Biochemist: The target is the HigA family addiction module antidote protein from Treponema sp., and the binder is a nanobody, numbered sequentially along its chain.

Target sequence: MSGATFPSPGEILRKQFMNTRGISIYRLAKDSGIPATRVSGILRGQRKINAESALRLARYFGNDPEYWLGIQNRYDLAEERRRLTDALSKIRSVS

Starting nanobody: DVQLQASGGGSVQAGGSLRLSCVASQNIEDIPLMGWYRQVPGSQRERVALIVFETPLYAGSVEGRFTISRDNAKNSIYLQMNNLKPEDSAVYYCRAVDPRVYWGQGTQVTVSS

Modelled complex:
Amino acid sequence: MSGATFPSPGEILRKQFMNTRGISIYRLAKDSGIPATRVSGILRGQRKINAESALRLARYFGNDPEYWLGIQNRYDLAEERRRLTDALSKIRSVS
Amino acid sequence: DVQLQASGGGSVQAGGSLRLSCVASQNIEDIPLMGWYRQVPGSQRERVALIVFETPLYAGSVEGRFTISRDNAKNSIYLQMNNLKPEDSAVYYCRAVDPRVYWGQGTQVTVSS
């Protein structure tokens, strides 16, 4: 059964981008302009990748801000759907 | 590594339609970002359409005329191009990001007035 869990954006950033290139929190923060505390918070799942961080990460790693926002959005929706199942079932769609 | 095979280019008259296809070498269901770019000689490649998981995004110049779609069963994305204009003439490239960037070979689209 594929798709049961998604890695967090912080896990992807650490494992697929930083570790593979030997990039430290300090170096990423210095060269991207994202504050080191925010980088650390993203890696620990304490902070989301927002639009500014997505733009800076995309420029630094040579990909797209939509990549970063997309993995964050998919992760957030998966987490919130699990938490909000009952609450959402009580909302009636407007017609 | 993801290998991408683009096809479907050709020549059409202005106002015509074409459908581009891009087949990936592996399952695309979990690839976060795929899309289409185009390039005219002497210019940089420009973004045409992206699909972020299942959500499409378009360049303003093609919005309302082009539709990107994804068929996970066929490991493919498509670009339906309607109401084509001469300025849409370019080499079109398929692109995937997971997490590295992969490009397909180009397919030529030529729109004559």

Structural biologist: All structures and binding effects here are model predictions, and experiments might show otherwise.

Biochemist: Can Leu33Met, in the binder's CDR1, be regarded as beneficial for engaging the target?

Structural biologist: No, it is predicted to be detrimental. Leu33 rests against the target's Asp64, Glu66 and Tyr67, whereas with methionine the complex cannot be placed reliably. Both are hydrophobic, so branched leucine may simply fit better. The starting design remains the baseline.

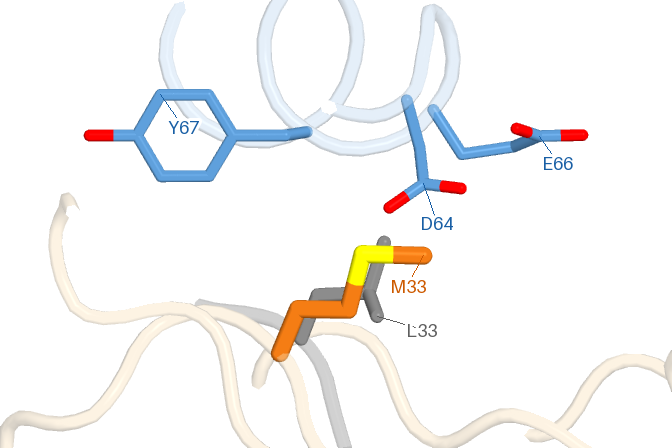
Leu33Met beside the target's Asp64, Glu66 and Tyr67, with the old side chain gray, the new one orange and target residues blue. Dashes in these pictures mark polar contacts in a single prediction; the text goes by what most predictions agree on, which may be fewer bonds.

Biochemist: Is Phe53His, in CDR2, expected to increase affinity?

Structural biologist: No, a large decrease is expected. Phe53 lies against the target's Gly70, Ile71 and Arg74, and histidine gives no dependable binding mode. Its smaller, more polar ring probably covers this helical surface poorly.

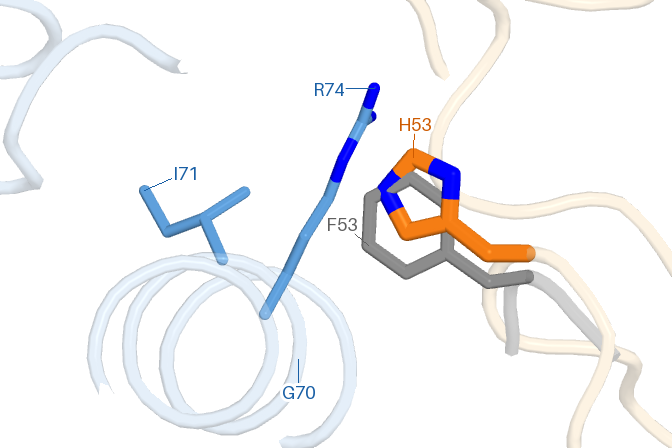
Phe53His with the target's Gly70, Ile71 and Arg74.

Biochemist: What's the binding verdict on Leu50Ser, also in CDR2?

Structural biologist: Indifferent, with no real change predicted. Leu50 touches the target's Glu66, while serine makes no lasting contact. Elsewhere, the binder's Val101 gains the target's Asn63. Leucine seems dispensable here, but without an improvement the baseline stands.

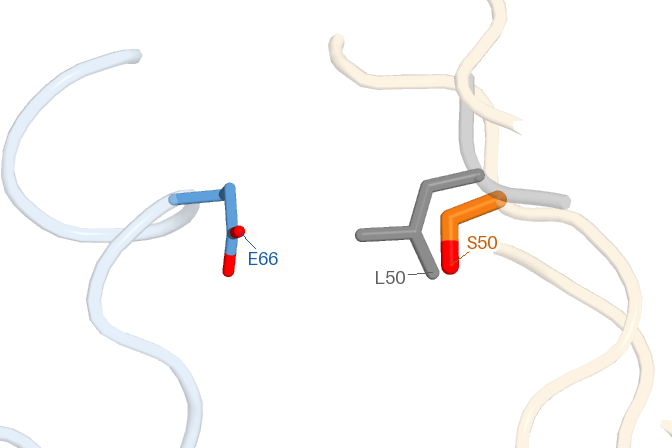
Leu50Ser near the target's Glu66.

Biochemist: Does Leu50Arg + Pro99Phe benefit engagement?

Structural biologist: No, the pair is predicted to be highly detrimental. In the baseline, Leu50 meets the target's Glu66, and Pro99 in CDR3 meets its Gln16 and Phe17. The variant has no trustworthy placement, and neither substitution can be blamed individually.

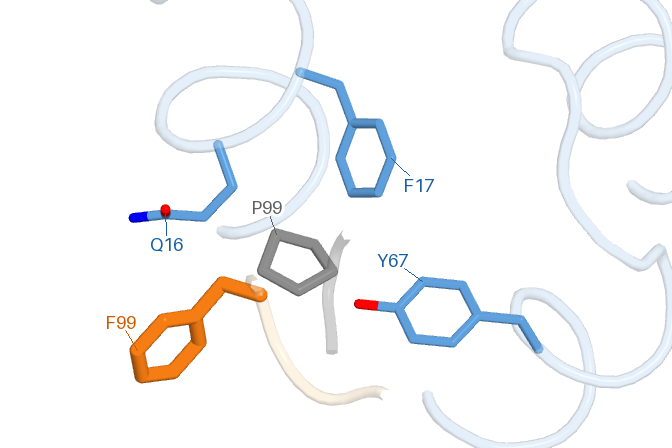
Pro99Phe with the target's Gln16, Phe17 and Tyr67.

Biochemist: Should we expect higher affinity from Leu33Tyr + Arg95Pro?

Structural biologist: No, we should expect much lower affinity. Tyrosine adds bulk where Leu33 meets the target's Asp64, Glu66 and Tyr67. Proline removes the salt bridge from Arg95, in CDR3, to Asp64 and constrains the backbone. Either could explain why the complex becomes uncertain.

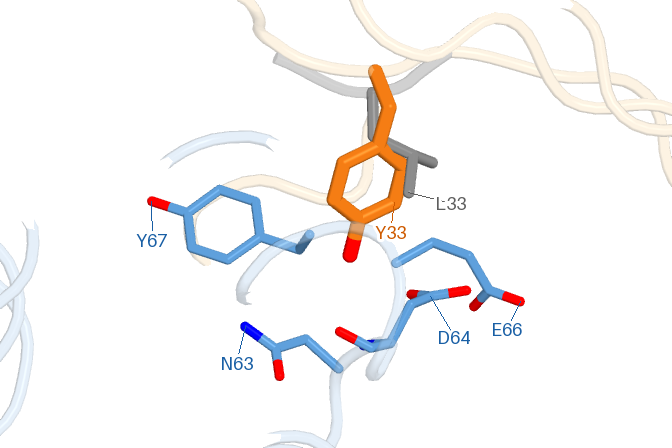
Leu33Tyr laid onto the earlier design's pose, beside the target's Asn63, Asp64, Glu66 and Tyr67.

Biochemist: What's the verdict on Arg95Asn alone?

Structural biologist: Unfavorable, with much weaker predicted binding and no reliable pose. Asparagine is short and neutral, so it cannot replace arginine's salt bridge to the target's Asp64. That charge pairing looks like an anchor.

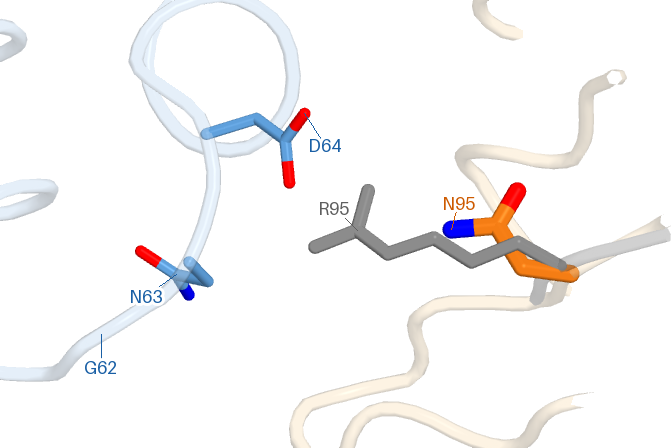
Arg95Asn laid onto the earlier design's pose, near the target's Gly62, Asn63 and Asp64.

Biochemist: Can Leu57Ile, in CDR2, be considered beneficial?

Structural biologist: No, it is inconsequential in the model. Leucine leans on the target's Glu66 and isoleucine only grazes it, which suggests that close contact matters little here. Leucine stays for now.

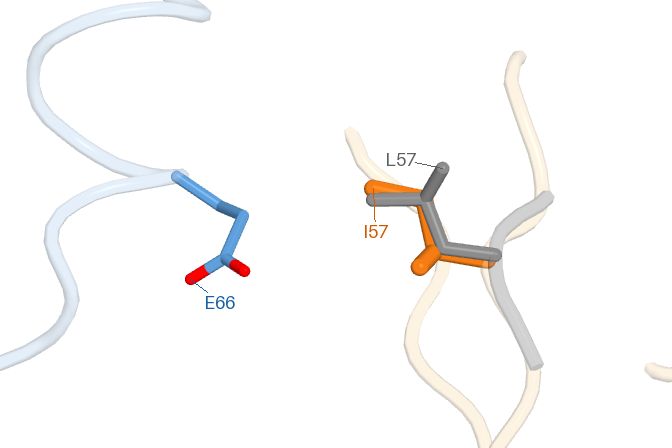
Leu57Ile beside the target's Glu66.

Biochemist: Is Val97Leu, in CDR3, expected to raise affinity?

Structural biologist: No, a steep drop is expected. Val97 sits against the target's Tyr67, and with leucine the binding mode is unresolved. The space beside that ring may be too tight for a longer side chain.

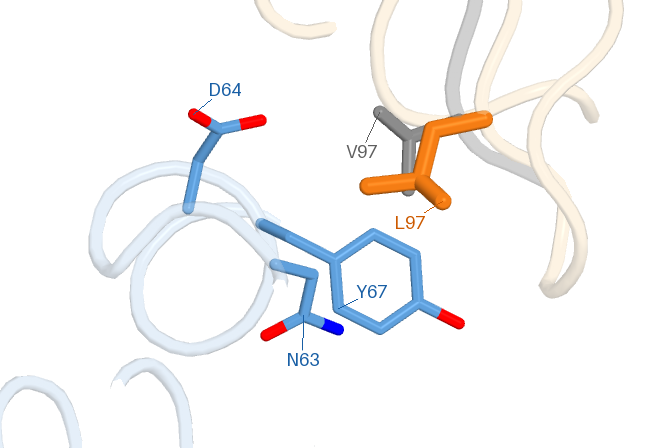
Val97Leu with the target's Asn63, Asp64 and Tyr67.

Biochemist: How does Pro99Trp come out for binding?

Structural biologist: Indifferent, with predicted binding about the same. Tryptophan touches the target's Gln16 and Phe17 just as proline does, while the binder's Asp30 loses its salt bridge to the target's Arg74. The large ring brings no net benefit, so the baseline is unchanged.

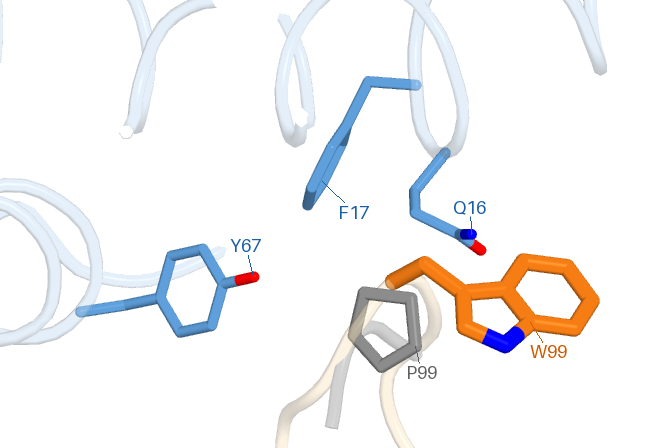
Pro99Trp beside the target's Gln16, Phe17 and Tyr67.

Biochemist: Would Leu33Trp help engagement?

Structural biologist: No, it is predicted to be severely detrimental. Leucine's fit against the target's Asp64, Glu66 and Tyr67 gives way to an uncertain complex. Tryptophan is probably too bulky for the site.

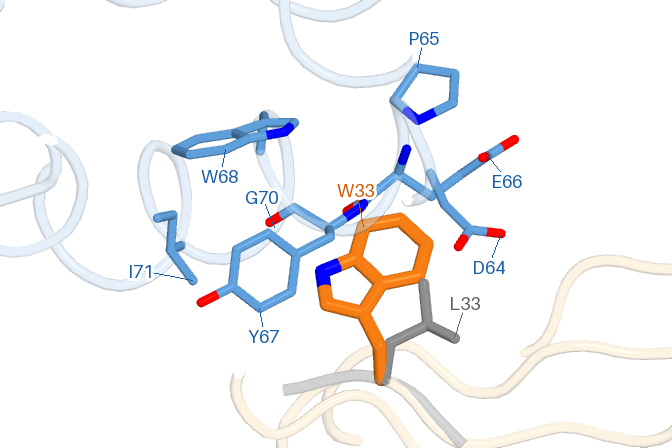
Leu33Trp laid onto the earlier design's pose, among target residues including Asp64, Glu66, Tyr67 and Ile71.

Biochemist: Is an affinity increase expected from Asp98Thr, in CDR3?

Structural biologist: Yes, an increase is expected, and this becomes the baseline. Asp98 has no stable target contact, and threonine just brushes the target's Phe17 and Tyr67. The binder's Val101 gains the target's Asn63, while the binder's Asp30 loses its bridge to Arg74. Both shifts also appear in neutral designs, so the contacts explain little. Removing a charge near aromatic surface may help.

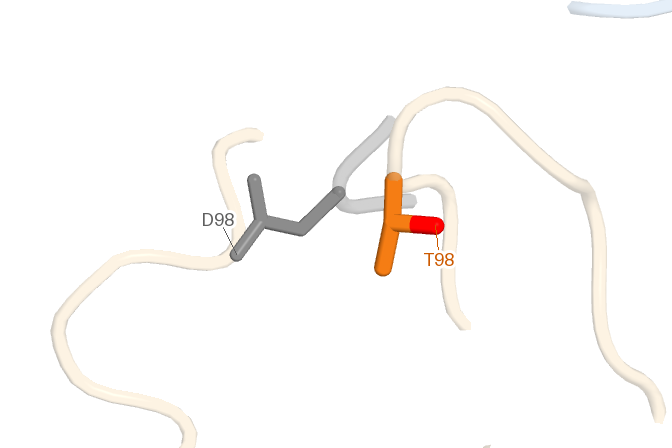
Asp98Thr, with no target residue close enough to be drawn.

Biochemist: With Thr98 in place, what's the verdict on Leu33Met?

Structural biologist: Unfavorable, with weaker predicted binding again. This time methionine visibly reaches the same target residues as leucine: Asp64, Glu66 and Tyr67. The binder's Val52 gains the target's Gly70, but the binder's Pro32 loses the target's Ile71. Methionine may disturb how its neighbors settle, so leucine stays.

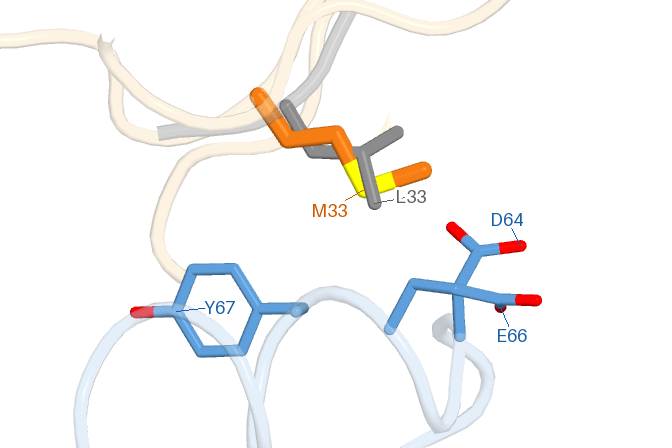
Leu33Met with the target's Asp64, Glu66 and Tyr67.

Biochemist: Can Phe53Glu be regarded as beneficial?

Structural biologist: No, it is computed to be very detrimental. Glutamate could in principle pair with the target's Arg74, but no convincing pose emerges. A charged group is probably a poor replacement for the ring covering the target's Gly70 and Ile71.

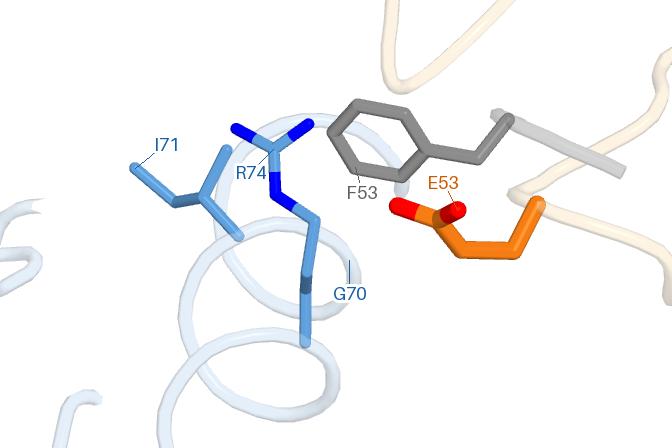
Phe53Glu near the target's Gly70, Ile71 and Arg74.

Biochemist: Is Pro99Ala expected to increase affinity?

Structural biologist: Yes, a gain is expected, and alanine joins the baseline. By this stage Pro99 touches the target's Gln16 and Phe17, and its backbone hydrogen-bonds to the target's Arg21. Alanine keeps that bond and the Gln16 contact but gives up Phe17. A smaller, less constrained residue may let the loop settle better.

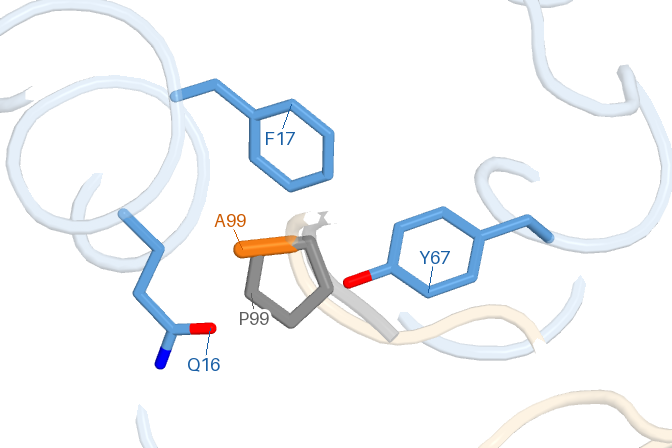
Pro99Ala beside the target's Gln16, Phe17 and Tyr67.

Biochemist: What's the binding verdict on Leu57Ile + Ala99Gly?

Structural biologist: Favorable, with stronger predicted binding, so both are carried forward. Leu57 only skims the target's Glu66 in this baseline, and isoleucine sits more closely against it. Gly99 loses the target's Gln16 but keeps the backbone bond to Arg21. The binder's Phe53 now reaches the target's Phe6, and the binder's Arg100 lies against Arg21. Leu57Ile is neutral on the starting design, which hints at glycine, but neither is isolated here.

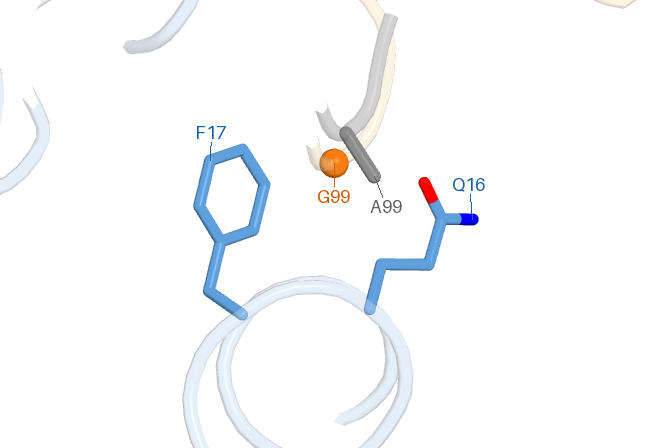
Ala99Gly near the target's Gln16 and Phe17.

Biochemist: Does Phe53Leu benefit engagement?

Structural biologist: No, it is detrimental in the prediction. Phenylalanine spans the target's Phe6, Gly70, Ile71 and Arg74, whereas leucine retains only Arg74. The binder's Val52 picks up the target's Glu66, apparently without compensating. Hydrophobicity alone seems insufficient without the broad ring.

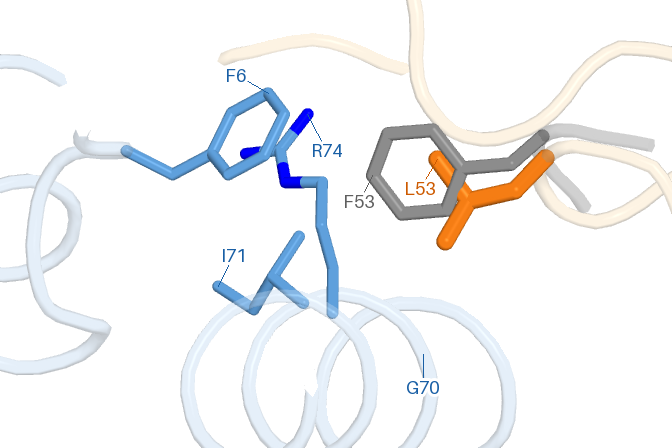
Phe53Leu with the target's Phe6, Gly70, Ile71 and Arg74.

Biochemist: Should Ile57Lys increase affinity?

Structural biologist: No, essentially no change is expected. Lysine trades isoleucine's contact with the target's Glu66 for a salt bridge to it. The cost of stripping water from the charges may offset their attraction. Isoleucine stays.

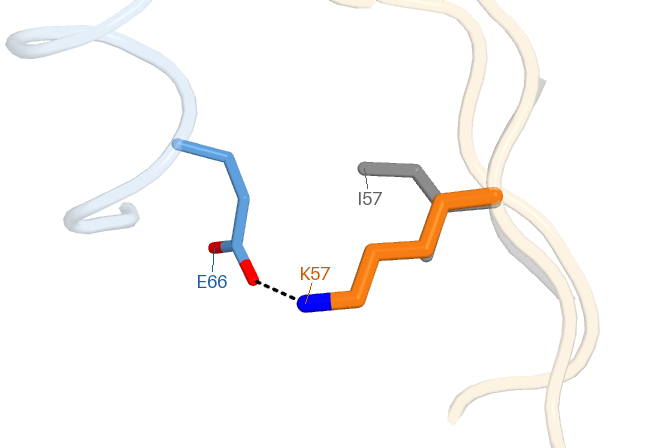
Ile57Lys beside the target's Glu66.

Biochemist: What's the verdict on Gly99Phe?

Structural biologist: Unfavorable, with far weaker modelled binding. The ring reaches the target's Gln16 and Phe17, but the backbone bond to Arg21 disappears. The binder's Phe53, Val97 and Arg100 also lose the target's Phe6, Asn63 and Arg21, respectively. Tryptophan can match proline here in the starting design, so bulk probably costs the closer fit available with glycine, without being impossible to accommodate.

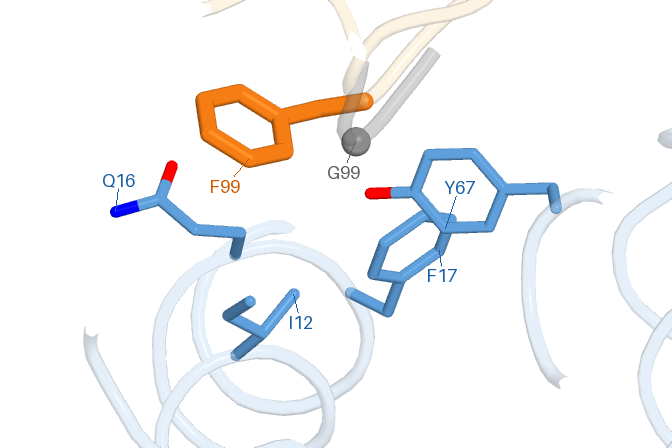
Gly99Phe with the target's Ile12, Gln16, Phe17 and Tyr67.

Biochemist: Can Phe53Asn + Arg100Tyr be regarded as beneficial?

Structural biologist: No, it is predicted to be strongly detrimental, and the binder shifts position. Asn53 hydrogen-bonds to the backbone of the target's Gly70 and touches Arg74, but loses Phe6 and Ile71. Tyr100, in CDR3, still contacts the target's Arg21 and removes the close pairing of positive charges that Arg100 creates. Earlier designs make the loss of Phe53 the likelier cause, though the effects cannot be separated.

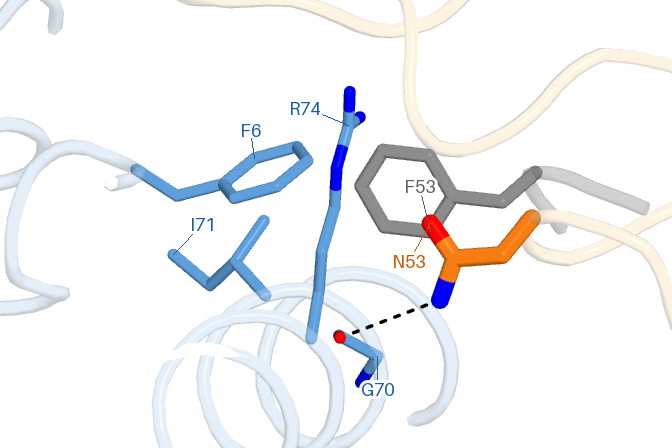
Phe53Asn near the target's Phe6, Gly70, Ile71 and Arg74.

Biochemist: Which design is best overall?

Structural biologist: The one carrying Leu57Ile + Asp98Thr + Pro99Gly relative to the start. It is predicted to bind far better than the starting nanobody, with a confidently modelled interface.

Final sequence: DVQLQASGGGSVQAGGSLRLSCVASQNIEDIPLMGWYRQVPGSQRERVALIVFETPIYAGSVEGRFTISRDNAKNSIYLQMNNLKPEDSAVYYCRAVTGRVYWGQGTQVTVSS

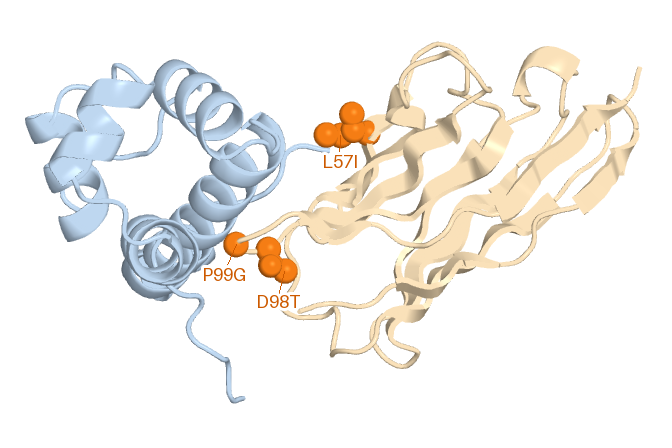
The whole final complex, with the target pale blue, the binder pale orange and side chains that differ from the start as orange spheres.

Biochemist: What does this target want from a binder?

Structural biologist: The predictions favor positive charge facing the target's acidic patch. The binder's Arg95 pairs with Asp64, and its framework Arg47, which is never varied, pairs with both Asp64 and Glu66. They also favor closely fitted nonpolar side chains on the binder: Leu33 and Val97 against the target's Tyr67, the unvaried Pro32 against Tyr67 and Ile71, and Phe53 across Phe6, Gly70, Ile71 and Arg74.

In the binder's CDR3, they favor threonine over aspartate at 98, and a very small residue at 99 whose backbone can bond to the target's Arg21. Binder positions 50 and 57 look more forgiving, accepting serine at the former and isoleucine or lysine at the latter.

They argue against longer or bulkier side chains at binder positions 33 and 97, losing the charge at 95, replacing Phe53 with anything smaller or more polar, and putting phenylalanine in place of Gly99. A new salt bridge or hydrogen bond does not by itself improve predicted binding, so preserving the existing fit comes first.